Side-chain edits in a minibinder against a RidA family protein

The site on this RidA family protein from Pseudomonadota posed a problem of mixed chemistry. Its helices and flanking loops placed acidic and basic side chains among small patches of nonpolar surface, so a binder had to cover those patches without stranding a charge or an unpaired polar group. The starting point was a 68-residue minibinder. All structures and effects on binding described here were computed, and none was measured.

Target sequence: MVTVTPVHPKEPLPEYNMPFLPAVTTEGGKIVWVAGVGPIPIYHKHPHVPAEEAEWMSGGFRAQFDKTMANIQEVLAAAGGNLRSVVKMTVYLTDMSLQNELNQGIFDYFGRENPPPRTLVGCALSHESMLIEIDVTAVV

Starting binder sequence: LEEHFEALKEEFGLSDDAEVIAVASGDESDGRYFILFRDDDRDARVFVDGDYDKDDDTLTVEDSYVIN

Predicted starting complex, target first:
Amino acid sequence: MVTVTPVHPKEPLPEYNMPFLPAVTTEGGKIVWVAGVGPIPIYHKHPHVPAEEAEWMSGGFRAQFDKTMANIQEVLAAAGGNLRSVVKMTVYLTDMSLQNELNQGIFDYFGRENPPPRTLVGCALSHESMLIEIDVTAVV
Amino acid sequence: LEEHFEALKEEFGLSDDAEVIAVASGDESDGRYFILFRDDDRDARVFVDGDYDKDDDTLTVEDSYVIN
């Protein structure tokens, strides 16, 4: 049995609209260490085939975000969990102007009450059209 | 695939006008799809992990959960 407990250093107020908890503690279960995941399928050919690569990156930020969530869910399901098992994430964005769209996606998939603790970093990613990569840790 | 969305709403007790806000697959050739519903009337979202067989036009729910 896994117990996940939000940690707040002070009373959170609804008007803060925070897209992440400051922290959680966990007790029990097993830790799932997930590699960085983007819109690229978990298993794919190397070197990349350009037509496949273009398809993976298509559809703009929300499409890439949704594919990334699908890939993360696929890995977590194989470990016996799901997206609710996520206890920490690091999000890499190529364009910080996407932060509001990211936050909406986080709320859509995790809700507003206890979105997982999160680090957000701006950086270049492995492909010029790739907008997002996410590194998660889960407990199942 | 889309022909199953109304049946999923019924299965999970969602209102008729619940919105599909995400449909995604990591690898469409596997037939595995993730569907996110938003139901403003019930103030809820439902995430569905489904296995879609296009040859049979069947969708099997592998996992689901409610997001509040």
């Amino acid at each position: 049995m896994v117990t996940v407990t939000p940690v707040h250093p002070k009373e959170p107020l609804p008007e803060y609209n925070m897209p992440f908890l400051p922290a959680v503690t966990t007790e029990g279960g097993k830790i799932v260490w997930v590699a960085g995941v983007g819109p690229i399928p978990i298993y794919h050919k190397h070197p990349h085939v350009p037509a496949e690569e273009a398809e993976w990156m298509s559809g703009g930020f929300r499409a890439q975000f949704d594919k990334t969530m699908a890939n993360i869910q696929e890995v977590l399901a194989a470990a016996g969990g799901n997206l609710r098992s996520v206890v920490k994430m690091t999000v890499y964005l190529t364009d910080m102007s996407l932060q509001n769209e990211l936050n909406q996606g986080i709320f859509d998939y995790f809700g507003r009450e206890n979105p997982p603790p999160r680090t957000l970093v701006g950086c270049a990613l492995s492909h010029e059209s790739m907008l997002i990569e996410i590194d998660v840790t889960a407990v199942v | 695939l889309e022909e199953h969305f109304e049946a999923l709403k019924e299965e999970f007790g969602l209102s008729d006008d619940a919105e599909v806000i995400a449909v995604a697959s990591g690898d469409e050739s596997d037939g595995r799809y993730f569907i996110l519903f938003r139901d403003d009337d019930r103030d809820a979202r439902v995430f569905v992990d489904g296995d879609y067989d296009k040859d049979d036009d069947t969708l099997t729910v592998e996992d689901s959960y409610v997001i509040n």

The starting binder faced the target with four strands. Binder F34 lay across target A70, Q73 and E74, while binder L36, F47 and I67 gathered around target Y109. Binder I21 and R45 met target D108, and binder Y65 rested against target N82 and R84. Each mutant was made from the working design, the best so far, and compared with it. Edits always refer to binder residues.

Mutant 1, I21→D + Y65→Q + I67→Y, ranked worse than the starting design. It could not be placed reliably on the target, so only the old contacts offered clues. The first edit put a carboxylate where isoleucine had touched target D108, inviting repulsion, while the others removed the ring beside target N82 and R84 and enlarged the side chain against target Y109. Any of these could have been responsible.

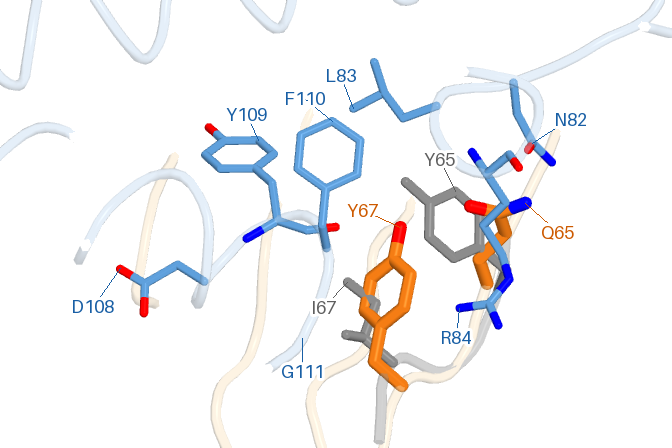
I67→Y and Y65→Q, laid onto the earlier pose near target N82, R84 and Y109, with old side chains gray, new ones orange and target residues blue. Only one of the repeated predictions is pictured each time, with dashes for its possible hydrogen bonds; the text goes by what most predictions agree on, which may be fewer bonds.

Mutant 2, A24→L + S25→T + I67→L, had lower predicted affinity. On the first strand, binder A24 had touched target D66 and binder S25 had grazed target K67 and A70; on the fourth, binder I67 had met target Y109. Added bulk or altered branching may have fitted poorly, but the binding mode was too uncertain to tell.

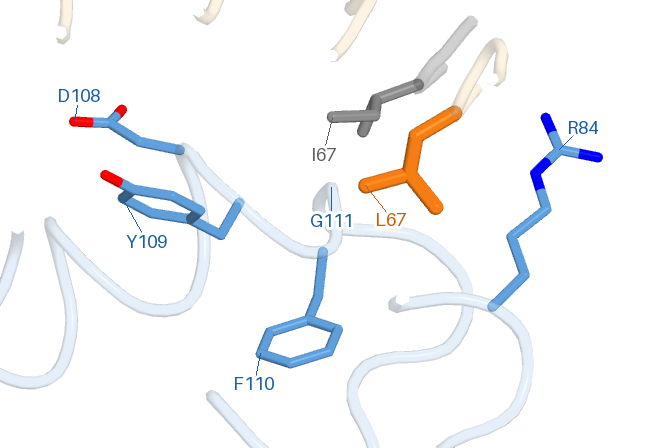
I67→L near target R84, D108, Y109 and F110.

Mutant 3, E6→D, was predicted to be tolerated, with essentially no change in rank, and was not kept. The edit shortened an acidic side chain in the binder's helix while preserving its charge, and neither form made lasting contact with the target.

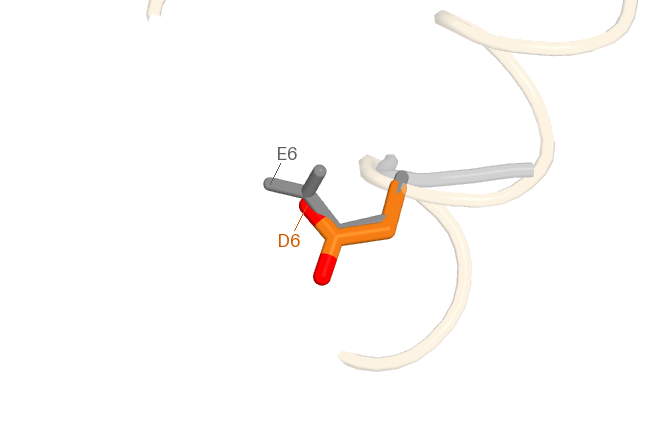
E6→D, with no target residue near enough to be drawn.

Mutant 4, L36→W + D49→N + Y65→L, was predicted to bind worse, and no dependable complex emerged. Tryptophan may have been too large for the place binder L36 occupied against target D108 and Y109. However, the mutant also altered a hydrogen-bond partner of target Q73 and removed the ring beside target N82 and R84, so the cause remained open.

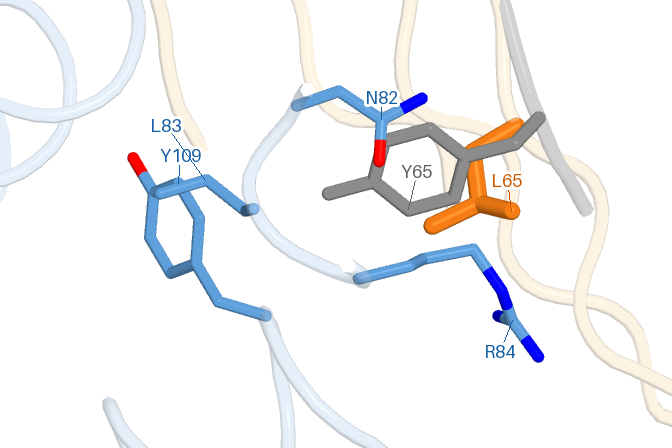
Y65→L, laid onto the earlier pose near target N82, L83, R84 and Y109.

Mutant 5, E28→V, ranked higher and became the working design. The glutamate, in a binder loop, had found no stable partner. Valine settled against target I42, Y43 and E74, and the binder backbone at positions 27, 28 and 29 formed hydrogen bonds to target E74. An unfavorable approach of binder D30 to that carboxylate disappeared, as did the contact of binder A24 with target D66. Exchanging a negative charge for a compact nonpolar group probably let this acidic loop dock beside an acidic target residue.

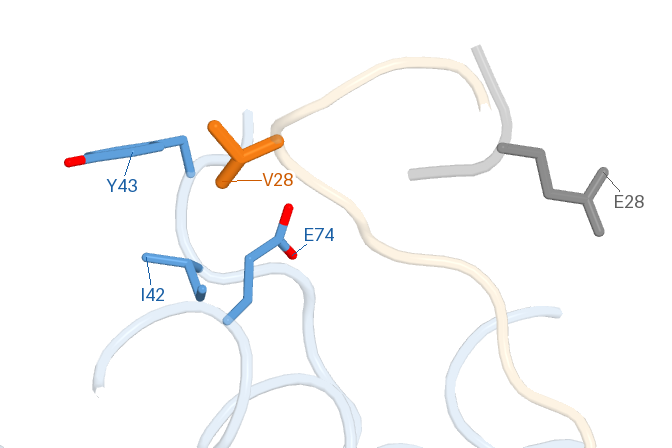
E28→V beside target I42, Y43 and E74, with the old binder laid onto the new pose.

Mutant 6, V28→P + R32→K + Y65→E, was predicted to be severely damaging, and its position on the target was unresolved. Proline lacks the amide hydrogen that binder V28 could offer target E74. Glutamate could hardly replace binder Y65, which in the working design covered target N82, L83 and R84 and hydrogen-bonded to the backbone of target Y109. Both were plausible causes, whereas binder R32 had only skimmed target E74 and A77.

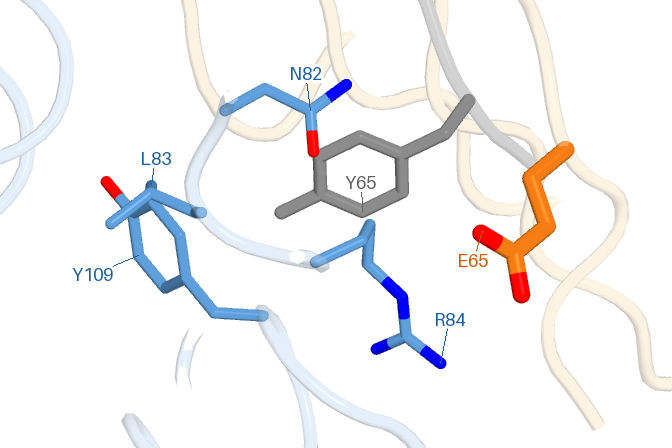
Y65→E near target N82, L83, R84 and Y109.

Mutant 7, D27→E + R32→M + Y65→F, ranked lower and gave no trustworthy model of the complex. The edits lengthened an acidic loop residue lying against target P41, removed a positive charge near target E74, and deleted the hydroxyl available to bond with the backbone of target Y109. Their effects could not be separated.

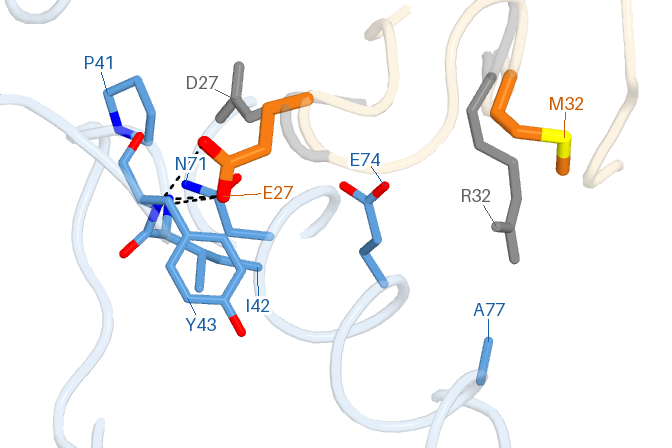
D27→E and R32→M near target P41, I42, N71, E74 and A77.

For mutant 8, L36→F + F47→I, predicted affinity was much lower. Binder L36 and F47, on neighboring strands, had both touched target Y109, with the phenylalanine also reaching target Q73 and L83. No reliable arrangement was found after the ring was moved from one strand to the other. Both positions stayed nonpolar, which suggested that shape mattered here as well as hydrophobicity.

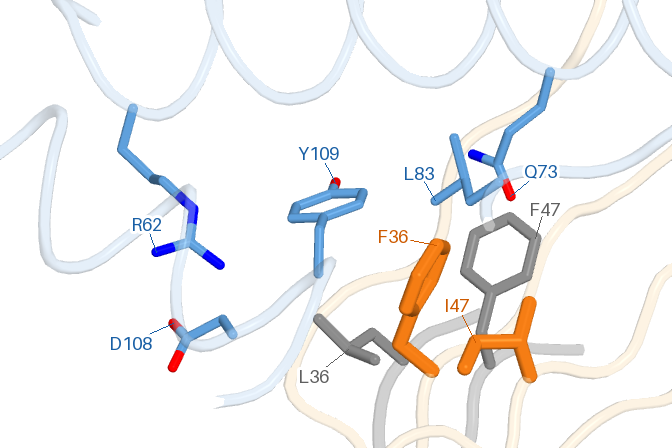
L36→F and F47→I near target Q73, L83, D108 and Y109.

Mutant 9, F34→Q + Y65→Q + I67→Y, was predicted to be damaging, and its docking was uncertain. Flexible polar amides replaced the ring over target A70, Q73 and E74 and the ring over target N82 to R84, probably reducing the surface buried. Binder I67 had only brushed target F107 to G111. The two fourth-strand edits had also appeared in mutant 1, again with a third edit.

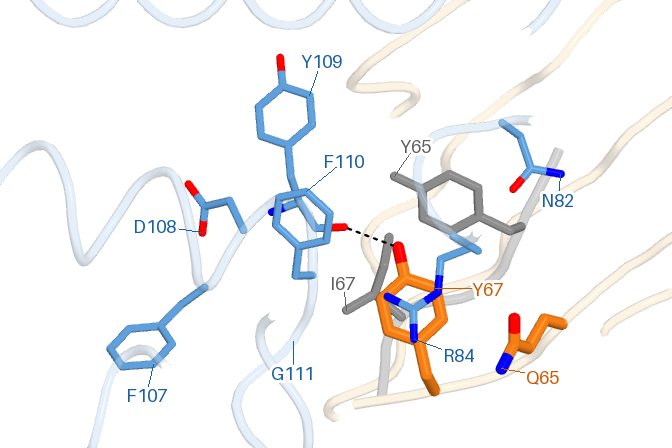
I67→Y and Y65→Q near target N82, R84, D108 and Y109.

Mutant 10, G26→H + N68→S, ranked far worse, with no well-defined complex. Binder G26 had been in marginal contact with target E74, and the terminal binder N68 with target G111 and R112. Such light contacts did not explain so large a loss, although histidine might have crowded the loop or restricted a backbone conformation that glycine allowed.

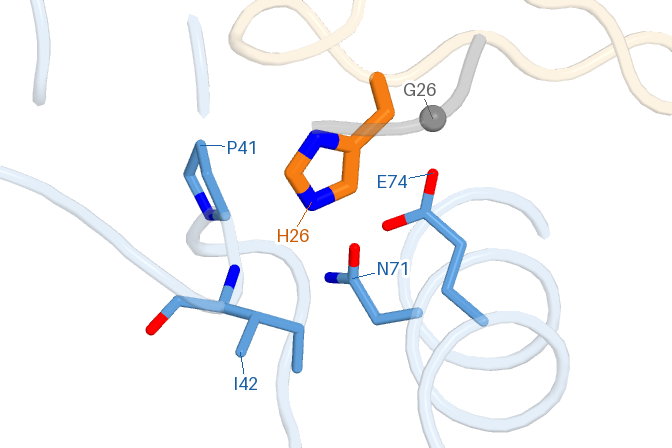
G26→H near target P41, I42, N71 and E74.

Mutant 11, A24→V + D27→S, was predicted to be advantageous, and both edits entered the working design. Where alanine had scarcely reached target D66 and A70, valine fitted against D66, K67 and A70. Serine retained the contact with target P41 and the backbone bond to target E74, and added hydrogen bonds to target N71 and the backbone of target I42. Binder V66 also gained a backbone bond to target R84. Better filling and the loss of another charge near target E74 could both have helped, but neither edit was tried alone.

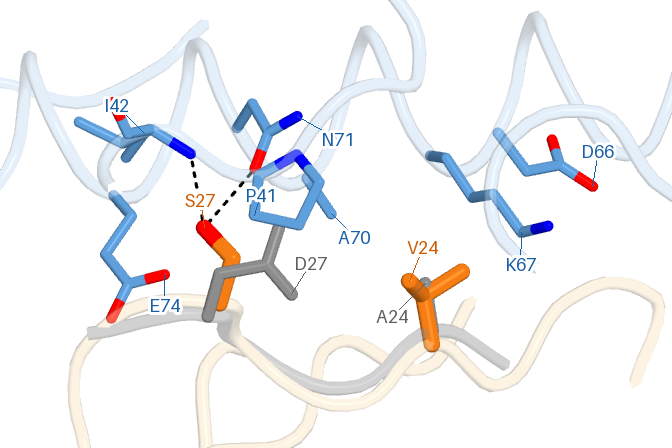
D27→S and A24→V near target P41, I42, D66, K67, A70, N71 and E74.

Mutant 12, R45→V, was predicted to bind much worse. On the third strand, arginine had lain against target D108 and formed a salt bridge with it, whereas valine hardly reached it. Binder R38 formed a salt bridge to that aspartate instead, so the charge still had a partner. The contacts therefore did not settle whether the loss came from removing arginine or from introducing valine.

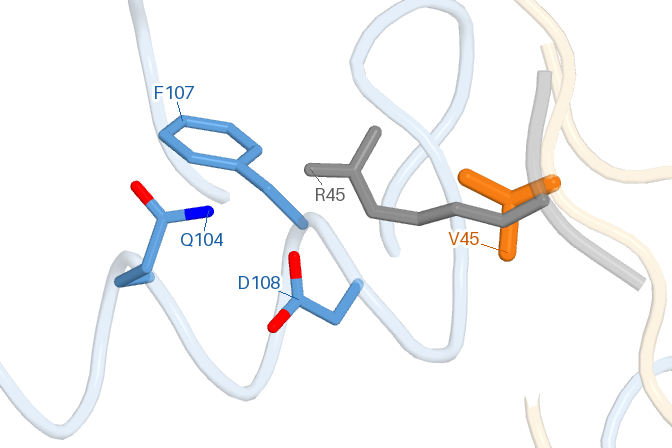
R45→V near target Q104, F107 and D108.

Mutant 13, V66→T, ranked about level with the working design and was not adopted. Threonine, similar to valine in shape, lost the backbone hydrogen bond to target R84, while binder D49 gained packing against target Q73. Either that bond contributed little or the changes offset each other.

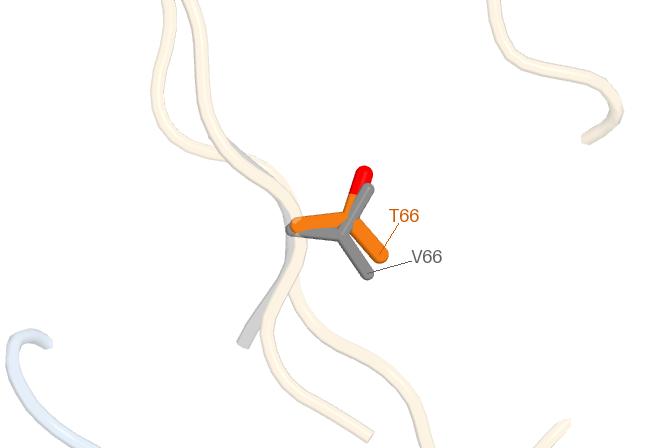
V66→T, with no target residue close enough to appear.

Mutant 14, N68→D, left predicted affinity essentially unchanged and was not carried forward. Asparagine had only grazed target G111 and R112, and aspartate made no persistent contact, so the new charge apparently gained nothing from the nearby arginine.

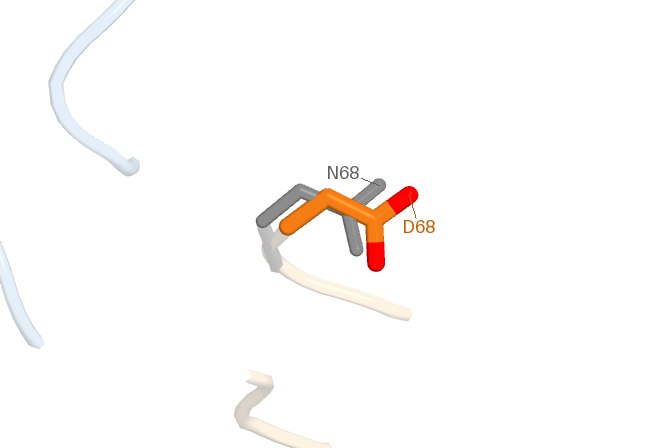
N68→D, shown without target residues because none lay close enough.

Mutant 15, R32→H + F47→L, ranked far lower. Leucine kept the contact with target Y109 but lost those with target Q73 and L83, and histidine gave up the faint contacts of binder R32. The hydrogen bonds from binder D49 to target Q73 and from binder Y65 to the backbone of target Y109 also vanished. New bonds from binder S27 to target E74 and from binder N68 to target R112 and E113 did not compensate. Together with mutant 8, this suggested a need for the ring at binder position 47, though neither mutant isolated it.

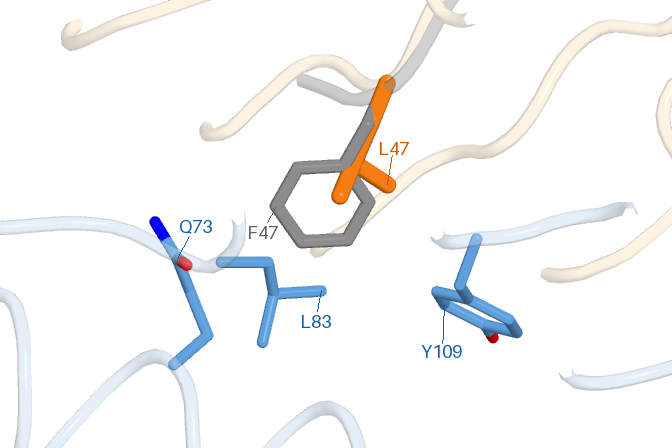
F47→L near target Q73, L83 and Y109.

Mutant 16, I21→N + V28→Q, had lower predicted affinity. Asparagine hydrogen-bonded to target D66 instead of lying against target D108, and glutamine lost the hold that valine had on target I42, Y43 and E74. Binder V23 took over the contacts of binder V24 with target D66, K67 and A70, suggesting that the first strand had slipped. The new polar bond appeared to be a poor exchange for the lost nonpolar contacts.

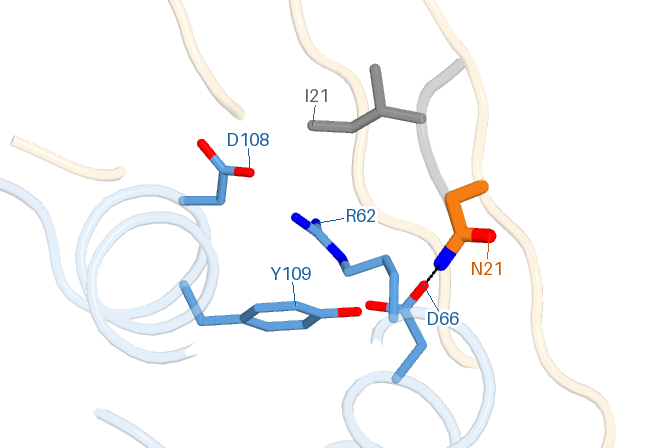
I21→N near target R62, D66, D108 and Y109.

Mutant 17, G26→A + S29→T + R42→K, was predicted to be tolerated but brought no gain, and the working design stood. Alanine, like glycine, only skimmed target E74, and binder position 42 stayed clear of the target. Threonine kept the backbone bond to target E74 and added a further hydrogen bond to it, perhaps worth little in a loop that was already anchored there.

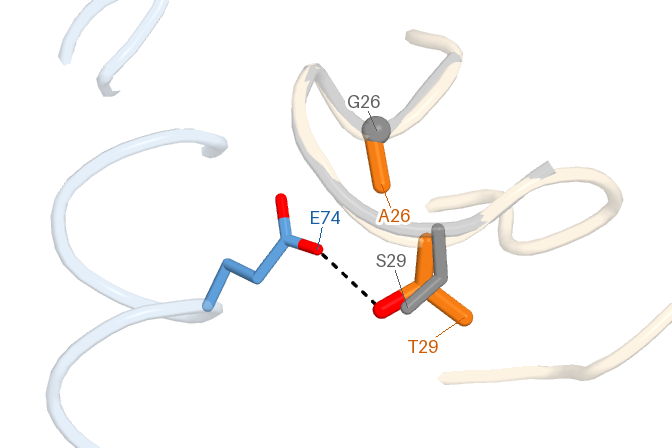
S29→T and G26→A beside target E74.

Mutant 18, F34→Y + L36→P + D49→N, was predicted to bind worse. Tyrosine preserved the contacts with target A70, Q73 and E74, but proline kept only target Y109, and asparagine lost the hydrogen bond to target Q73. Binder F47 also parted from target Q73, binder D63 lost its bond to target N82, and binder R38 replaced R45 in the salt bridge to target D108. Binder I21 and S27 gained contacts with target Y109 and E74, respectively. Proline interrupts hydrogen bonding between strands and may have caused this broad rearrangement.

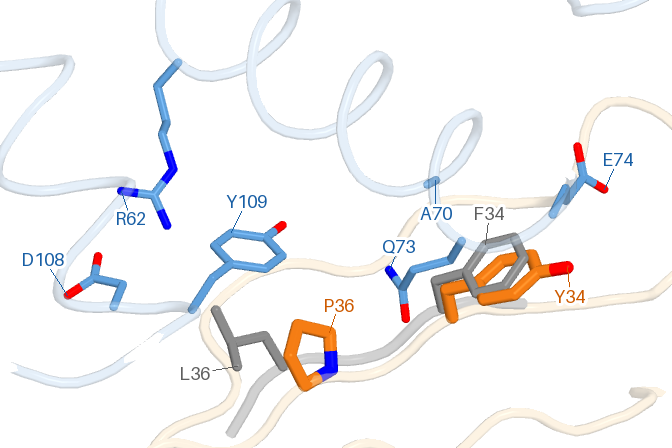
F34→Y and L36→P near target A70, Q73, E74, D108 and Y109.

Mutant 19, G26→A + R45→G + G50→A, ranked better and became the working design. Glycine gave up the salt bridge to target D108, binder A50 made no lasting target contact, and binder A26 still only grazed target E74. The gains lay elsewhere: binder I67 closed onto target D108, binder S29 added a hydrogen bond to target E74, and the backbone of binder N68 paired with that of target R112. The salt bridge was thus dispensable here, despite the large loss with valine in mutant 12. Removing the side chain may have let the sheet settle closer, or the alanines may have stiffened the binder, but no single edit could be credited.

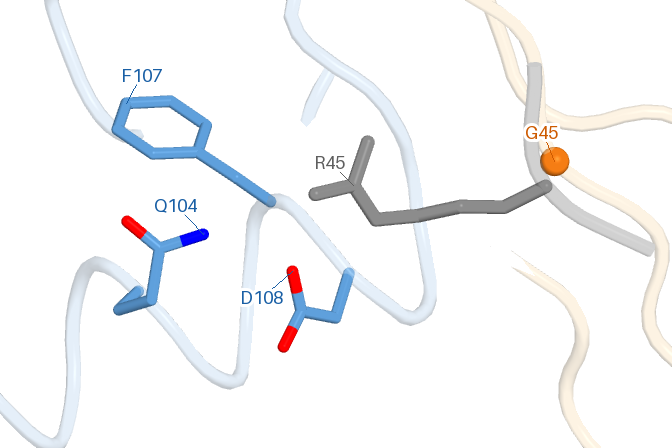
R45→G near target Q104, F107 and D108.

Mutant 19 was the best design overall. It carried A24→V + G26→A + D27→S + E28→V + R45→G + G50→A, ranked far higher than the starting design, and had a confidently predicted interface.

Final binder sequence: LEEHFEALKEEFGLSDDAEVIAVVSASVSDGRYFILFRDDDRDAGVFVDADYDKDDDTLTVEDSYVIN

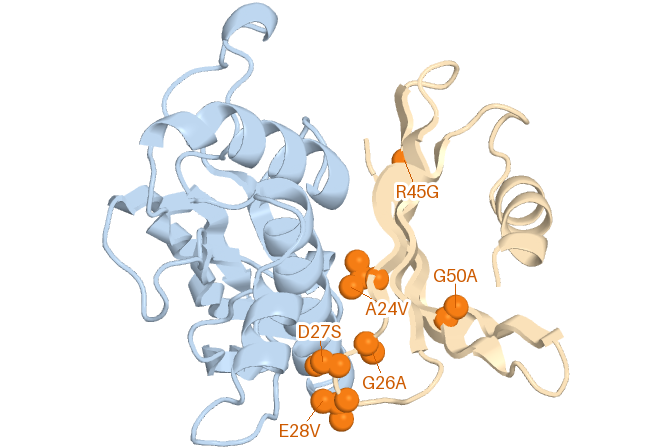
The final complex, with the target pale blue, the binder pale orange and the side chains that differ from the start as orange spheres.

The predictions favored a binder that gripped target E74 with an uncharged stretch of loop. This meant a small hydroxyl side chain at binder position 27 to reach target I42 and N71, a compact nonpolar one at 28 against target I42 and Y43, and backbone amides at 27 to 29 free to bond with the carboxylate. Valine at binder position 24 covered target D66, K67 and A70. The clearest single-edit gain came from replacing the acid at binder position 28 with valine.

Across the sheet, the predictions favored keeping aromatic rings at binder positions 34 and 47, over target A70, Q73, E74 and L83, and tyrosine at 65, against target N82 to R84. Aliphatic side chains at binder positions 21, 36 and 67 covered target D108 and Y109, while binder D49 and D63 supplied hydrogen bonds to target Q73 and N82. These preferences rested largely on modelled contacts and combined edits. Binder position 45 could do without a positive charge in the final design, although valine there was strongly disfavored. The changes to avoid, each seen in lower-ranking combinations, were acids at binder positions 21 and 27, polar replacements for the nonpolar contacts, proline at 28 or 36, bulk at 26 or 36, and smaller side chains at 47 or 65.